# Substitutions in a minibinder against Hfq

The target is the RNA chaperone Hfq from an unclassified member of the Acidobacteriota, possibly a single domain of it.

Target sequence: MRGMVHRKQAPPDQTNAENYYFIKQMQNKTAMVVMLDDGTELHGWVEWYDRNCIKLNRTEGPNLMIYKHAIRYMFKEEELRQRRRRPPRE

The site spans an early helix, nearby loops, a strand and the helix that follows it. The 67-residue binder faces it mainly with helices 1 and 2.

Starting binder: LTDADMEVFLARAEYLTEELFRKERARGNPEQGLRISEIHARQYSEDLDMPPEFQERYLAIIRKYAQ

Co-folded model of the target and the binder:
Amino acid sequence: MRGMVHRKQAPPDQTNAENYYFIKQMQNKTAMVVMLDDGTELHGWVEWYDRNCIKLNRTEGPNLMIYKHAIRYMFKEEELRQRRRRPPRE
Amino acid sequence: LTDADMEVFLARAEYLTEELFRKERARGNPEQGLRISEIHARQYSEDLDMPPEFQERYLAIIRKYAQ
Repeated sequence: MRGMVHRKQAPPDQTNAENYYFIKQMQNKTAMVVMLDDGTELHGWVEWYDRNCIKLNRTEGPNLMIYKHAIRYMFKEEELRQRRRRPPRE
Repeated sequence: LTDADMEVFLARAEYLTEELFRKERARGNPEQGLRISEIHARQYSEDLDMPPEFQERYLAIIRKYAQ
């Protein structure tokens, strides 16, 4: 309902595909972008998750336990990696 | 992962895709729903080793709600 996290109401309480996806990201420490419904953008990697929450570890601030219903969407940070900075030669 | 797991995943994905498009349109960002949905389809297809027929169904879901 609120982003890419699953809800328990319409589909089954637990989906194996989502578990498999998140376990993979936790094992790989995949850098993730988490956009909250209030517009806050967070960067980190998932330490654990359950039905209602994810635990996001961060280097730029405190680690957070985030309720899934507060998440607008999330995706892997690699989608943003086009920003390569190189000093221009004068 | 089994075909039944993929069926359940796609049922959830359709529900969340509809919600994403609806909410992004309400925020005045109609193109953002498509952009995020395409990212999700690529990332999930890769990480779940999604069979091609399920990948095609996911893309069809996105097209349905992008209209």

All structures and outcomes here come from computation, not from measurement. Substitutions are always in the binder, and each variant is made from, and compared with, the best design so far.

## 1. Y15L

Q: Y15, in helix 1, rests against target R7. What is the expected affinity change for Y15L?

A: An increase, so Y15L is carried forward. L15 meets target P11, whose nonpolar ring probably suits leucine.

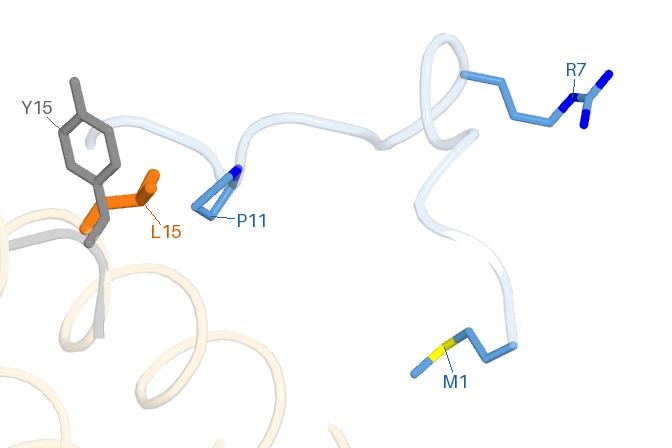
Y15L with target M1, R7 and P11, showing the old side chain in gray, the new in orange and target residues in blue. Throughout, dashed lines are the polar contacts of just the one model drawn; some don't hold up in repeat predictions, and the text doesn't count them.

## 2. Q32L

Q: Q32, in helix 2, hydrogen-bonds to target Y73. Does Q32L gain or lose affinity?

A: Neither; predicted affinity is about the same, and Q32 stays. Leucine lies against target Y73, perhaps offsetting the lost bond.

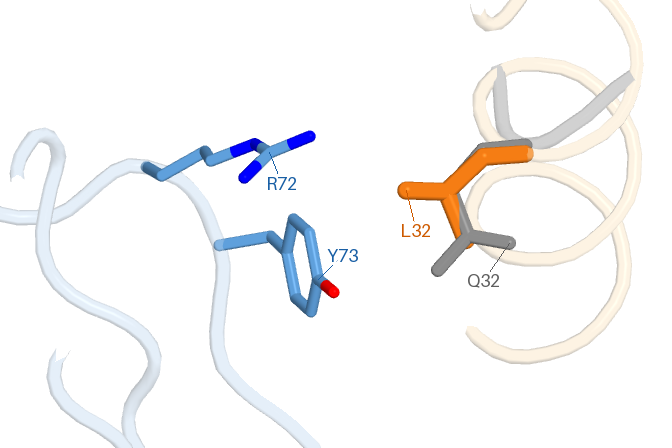
Q32L beside target R72 and Y73.

## 3. F9L/A11I/D47E

Q: In helix 1, F9 touches target A17 and A11 touches target P11. D47, in helix 2, engages target Y21, K24, Q25 and K76. Does F9L/A11I/D47E strengthen or weaken the complex?

A: It weakens the modelled complex. Those partners remain, and E47 adds a salt bridge to target K24, but binder V8 loses target P12. No single substitution can be blamed.

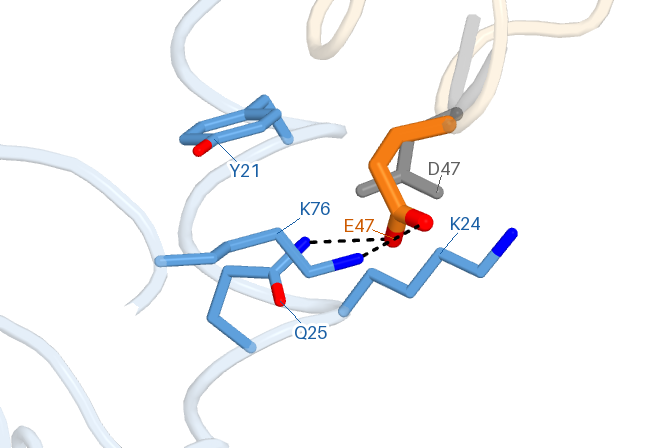
D47E among target Y21, K24, Q25 and K76.

## 4. A4E/L16Q/Q43N

Q: A4 and L16, in helix 1, now lack steady contacts. Q43, in helix 2, hydrogen-bonds to target E79 and the target K76 backbone. Does A4E/L16Q/Q43N damage the interface?

A: No, predicted binding benefits, and all three are kept. The shorter N43 retains both bonds and also touches target Y21, which may help, though its effect is not isolated.

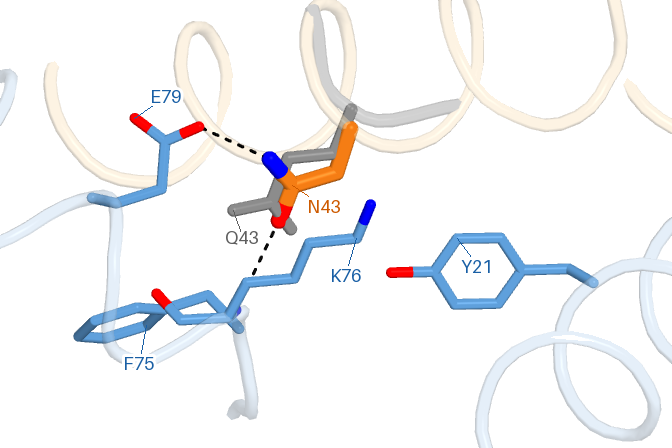
Q43N with target Y21, K76 and E79.

## 5. A11M/R35E

Q: A11 touches target P11, while R35, in helix 2, lies near the similarly positive target R83. Would A11M/R35E be expected to raise or lower binding?

A: Lower it, most likely. M11 still touches target P11 and E35 forms a salt bridge with target R83, so the contacts do not explain the loss.

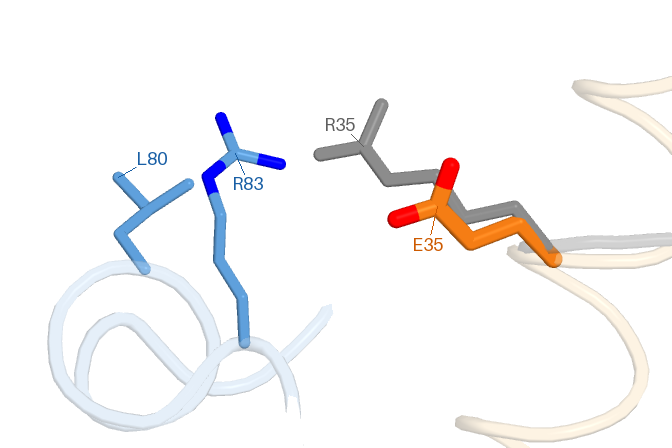
R35E near target L80 and R83.

## 6. R42D

Q: R42, in helix 2, forms a salt bridge with target E79. Does R42D damage binding?

A: It does; predicted binding suffers greatly. D42 has no steady partner, and binder I39 loses target F75. New salt bridges elsewhere apparently cannot replace this charge pair.

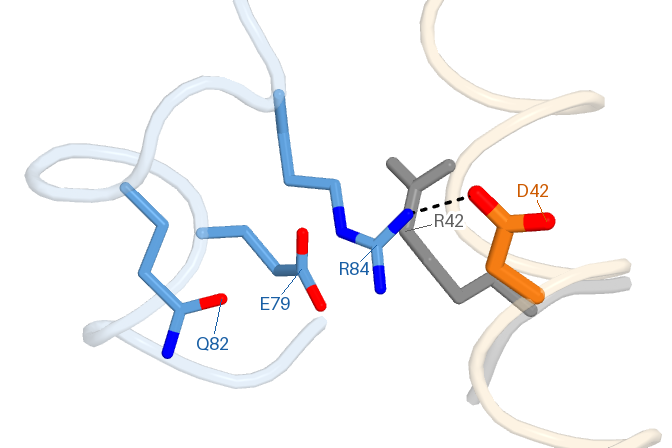
R42D with target E79, Q82 and R84.

## 7. K23F

Q: K23, in helix 1, has no lasting target contact. What affinity change is expected for K23F?

A: A large decrease. F23 settles against target R72, while binder R27 loses that contact and target P11 and F75 also lose partners. The ring may shift how the binder sits.

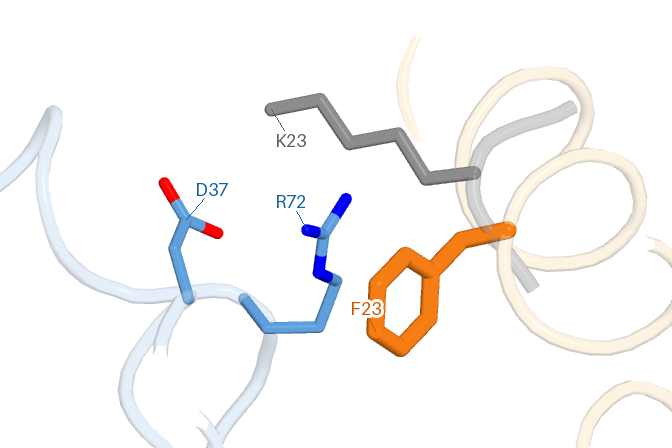
K23F beside target D37 and R72.

## 8. D5S/L48V

Q: D5, in helix 1, hydrogen-bonds to target N16. L48, in helix 2, nestles against target A17, Y20 and Y21. Does D5S/L48V strengthen or weaken the complex?

A: It is predicted to weaken it greatly. The binder cannot be placed reliably, so its new contacts are unknown. Either shorter side chain might remove an anchor.

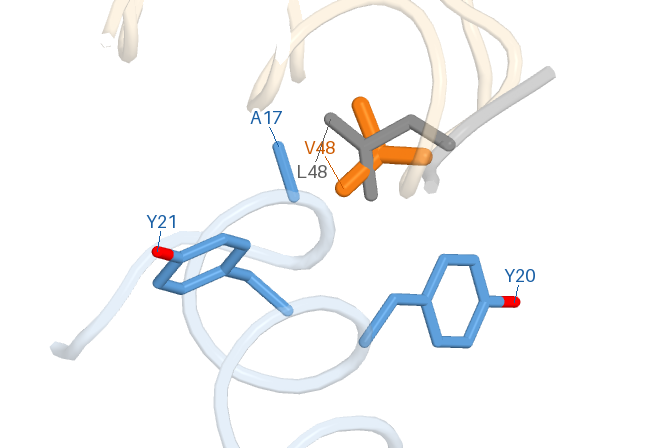
L48V with target A17, Y20 and Y21.

## 9. L20F

Q: L20, in helix 1, only grazes target Y73. Does L20F damage the interface?

A: Yes, predicted binding suffers badly. F20 makes fuller contact with target Y73, which leaves the loss unexplained; the ring may be too bulky.

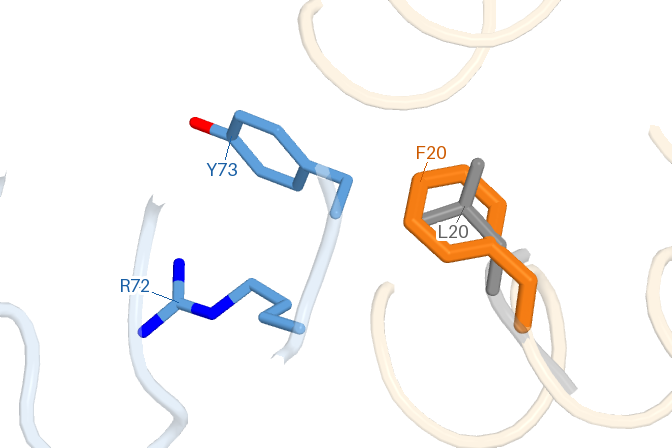
L20F near target R72 and Y73.

## 10. L48M

Q: L48 contacts target A17, Y20 and Y21. Would L48M be expected to raise or lower binding?

A: Neither, most likely, so L48 stays. Methionine loses target Y20 but keeps the other two, suggesting that a flexible nonpolar chain can serve here.

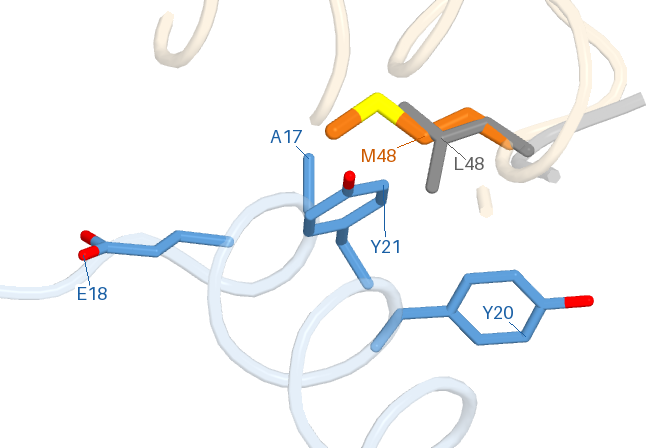
L48M among target A17, Y20 and Y21.

## 11. F9Y/I36V

Q: F9 touches target A17, and I36, in helix 2, spans target Y73 and F75. Does F9Y/I36V damage binding?

A: It does; predicted binding suffers. Y9 adds contact with target E18, while the smaller V36 loses target F75. Lost packing is a plausible cause, but the new hydroxyl could also matter.

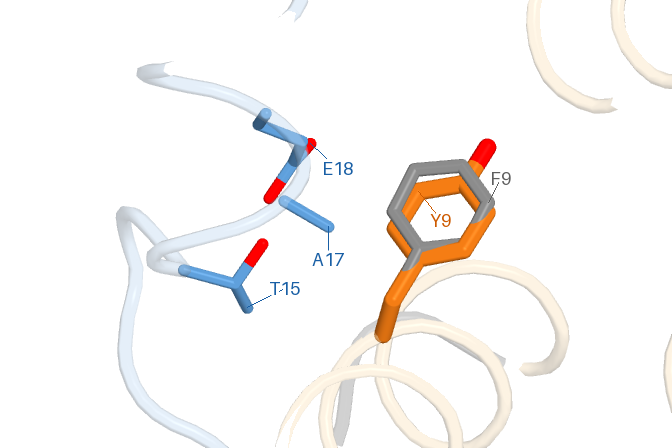
F9Y with target T15, A17 and E18.

## 12. I39L/L48F

Q: I39, in helix 2, lies against target F75 and E79, and L48 against target A17, Y20 and Y21. What is the expected affinity change for I39L/L48F?

A: A large decrease. Both keep their partners, but helix 1 loses contacts with target P11, P12 and D13. The altered shapes may tilt the binder away from that loop.

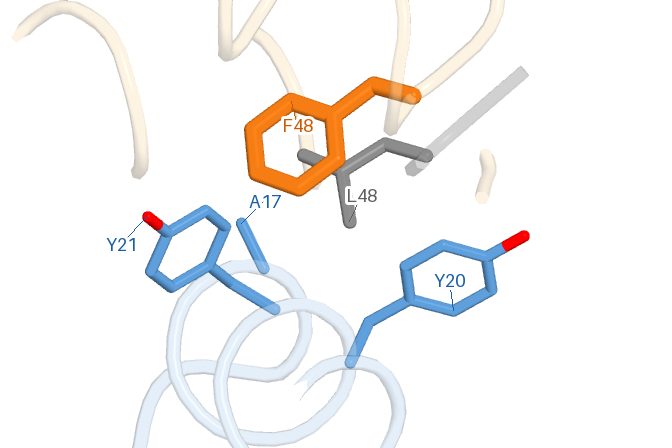
L48F beside target A17, Y20 and Y21.

## 13. R35N

Q: R35 sits near target R83. Does R35N gain or lose affinity?

A: It loses much of its predicted affinity. N35 finds no steady partner, and contacts with target P11, Y73 and F75 disappear elsewhere. Arginine may support the interface indirectly, despite the neighboring positive charge.

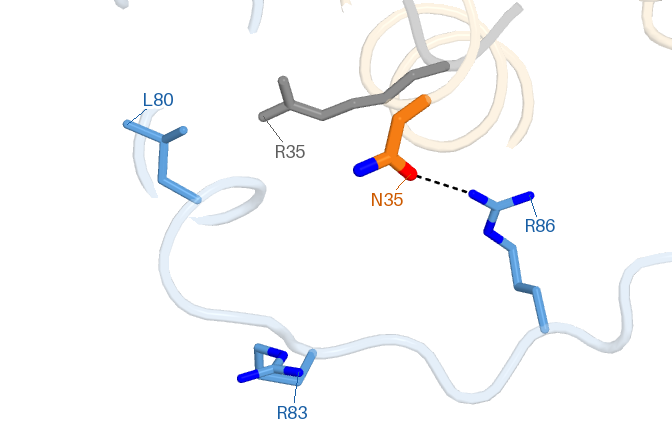
R35N with target L80, R83 and R86.

## 14. D47N

Q: D47 forms a salt bridge with target K76 and contacts target Y21, K24 and Q25. Does D47N strengthen or weaken the complex?

A: It greatly weakens the modelled complex. The salt bridge becomes a hydrogen bond, and packing against target K24, P11 and P12 is lost. Since asparagine is similar in size, the missing charge is the likely cause.

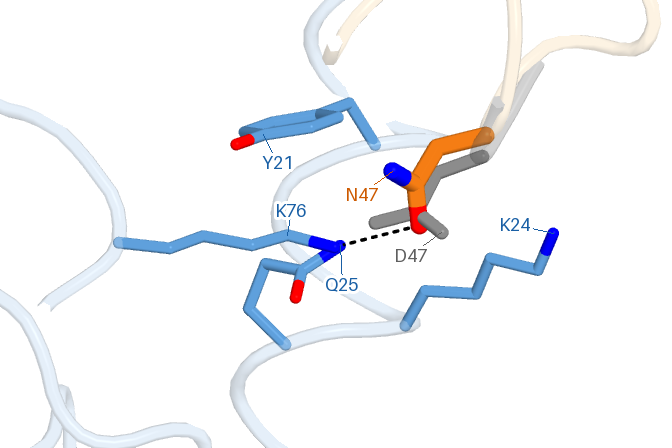
D47N among target Y21, K24, Q25 and K76.

## 15. V8A/A41L

Q: V8, in helix 1, touches target P12 and T15; A41, in helix 2, has no steady partner. Does V8A/A41L damage the interface?

A: No, predicted binding benefits, and both are kept. A8 only brushes target T15 and L41 makes no lasting contact, so the contacts leave the gain unexplained. Alanine's preference for helices might contribute.

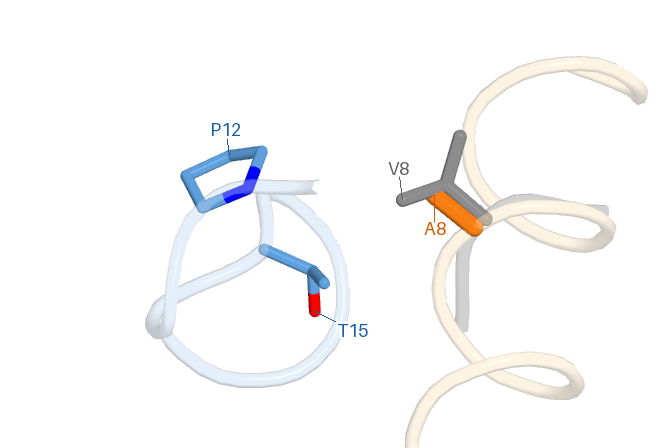
V8A near target P12 and T15.

## 16. E24L/I36M/I39Y

Q: E24, in helix 1, now forms a salt bridge with target R72. I36 touches target Y73 and F75, and I39 touches target F75 and E79. Would E24L/I36M/I39Y be expected to raise or lower binding?

A: Lower it sharply, most likely. L24 hardly reaches target R72, while M36 and Y39 keep their partners. The lost bridge, altered packing or both could be responsible.

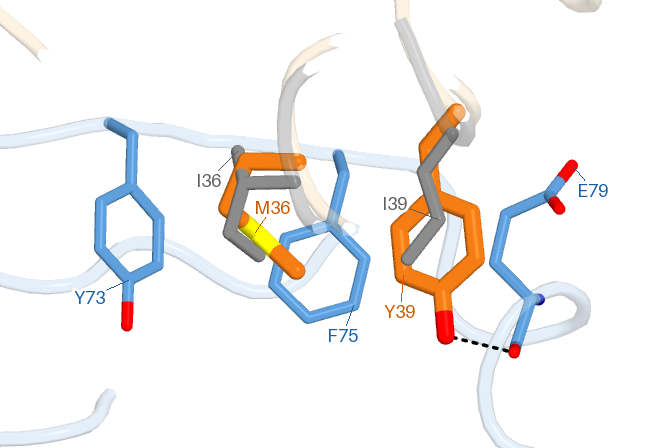
I36M/I39Y with target Y73, F75 and E79.

## 17. R42E

Q: R42 pairs with target E79. Does R42E damage binding?

A: It does; predicted binding falls steeply. E42 puts a negative charge beside target E79, probably turning attraction into repulsion.

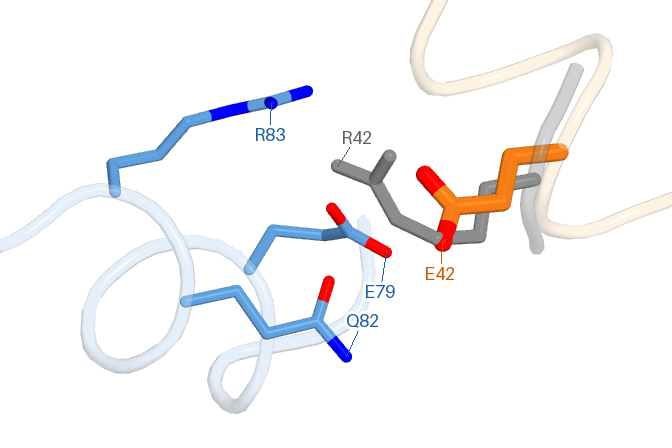
R42E beside target E79, Q82 and R83.

## 18. K23F

Q: K23 now makes glancing contact with target D37. What affinity change is expected for K23F in this setting?

A: Again a large decrease. F23 leans on target R72, and binder N43 loses its hydrogen bond to the target K76 backbone, suggesting that the disturbance spreads across the interface.

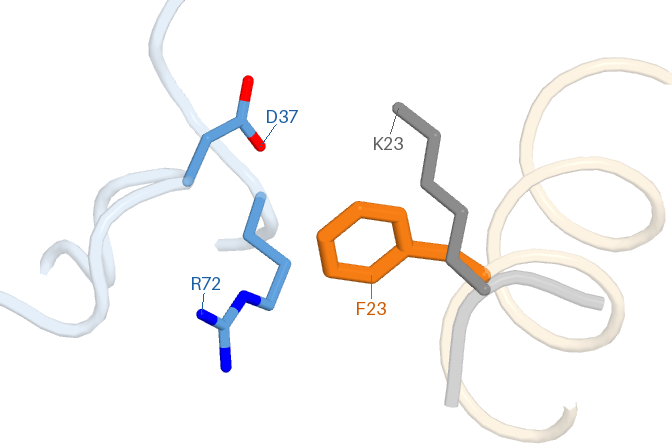
K23F with target D37 and R72.

## 19. R42Y/D47E

Q: R42 and D47 form salt bridges with target E79 and K76, respectively. Does R42Y/D47E gain or lose affinity?

A: It loses predicted affinity heavily. Y42 has no steady partner, E47 pairs with target K24 and K76 but approaches the negative target E79, and binder N43 loses both hydrogen bonds. Removing R42 probably matters, as before, though E47 may contribute.

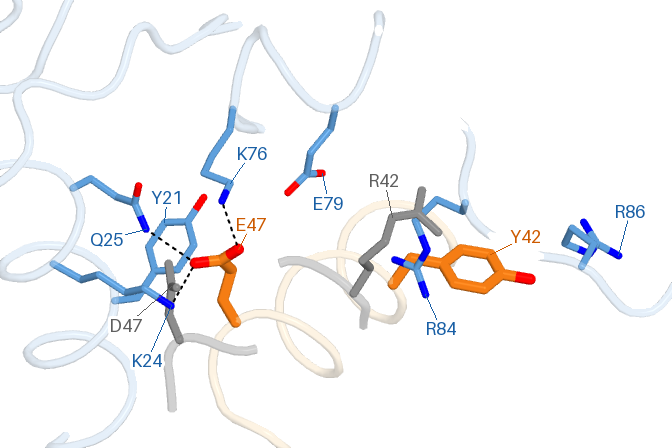
R42Y/D47E among target Y21, K24, K76 and E79.

## What this target wants

The best design is variant 15, which carries A4E/V8A/Y15L/L16Q/A41L/Q43N and is predicted to bind far better than the start. Of these substitutions, only Y15L is tested alone.

Final binder: LTDEDMEAFLARAELQTEELFRKERARGNPEQGLRISEIHLRNYSEDLDMPPEFQERYLAIIRKYAQ

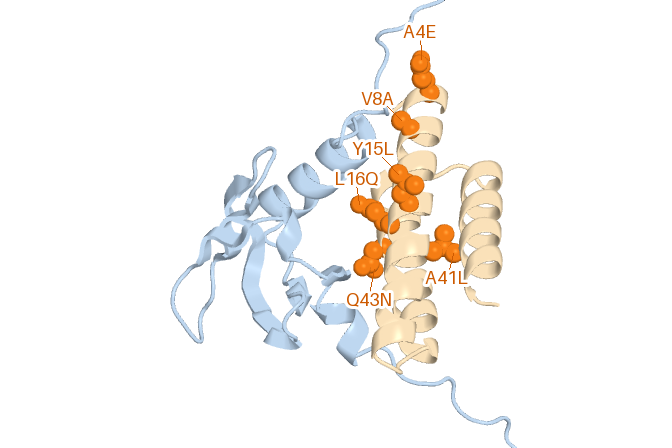
The final complex, with the target pale blue, the binder pale orange and the substituted side chains as orange spheres.

The predictions favor two charge pairs on binder helix 2: R42 with target E79, and D47 with target K76. Between them, an amide at position 43 hydrogen-bonds to both target residues.

They also favor nonpolar side chains of moderate size: isoleucines at 36 and 39 over the target strand bearing Y73 and F75, leucine or methionine at 48 against target A17 and Y21, and leucine rather than tyrosine at 15. Position 32 accepts glutamine or leucine. D5 and E24 supply polar contacts to target N16 and R72, though neither is tested alone.

The predictions argue against phenylalanine at 20 or 23, neutralizing D47, and replacing R42 or R35, even though R35 sits near a like charge.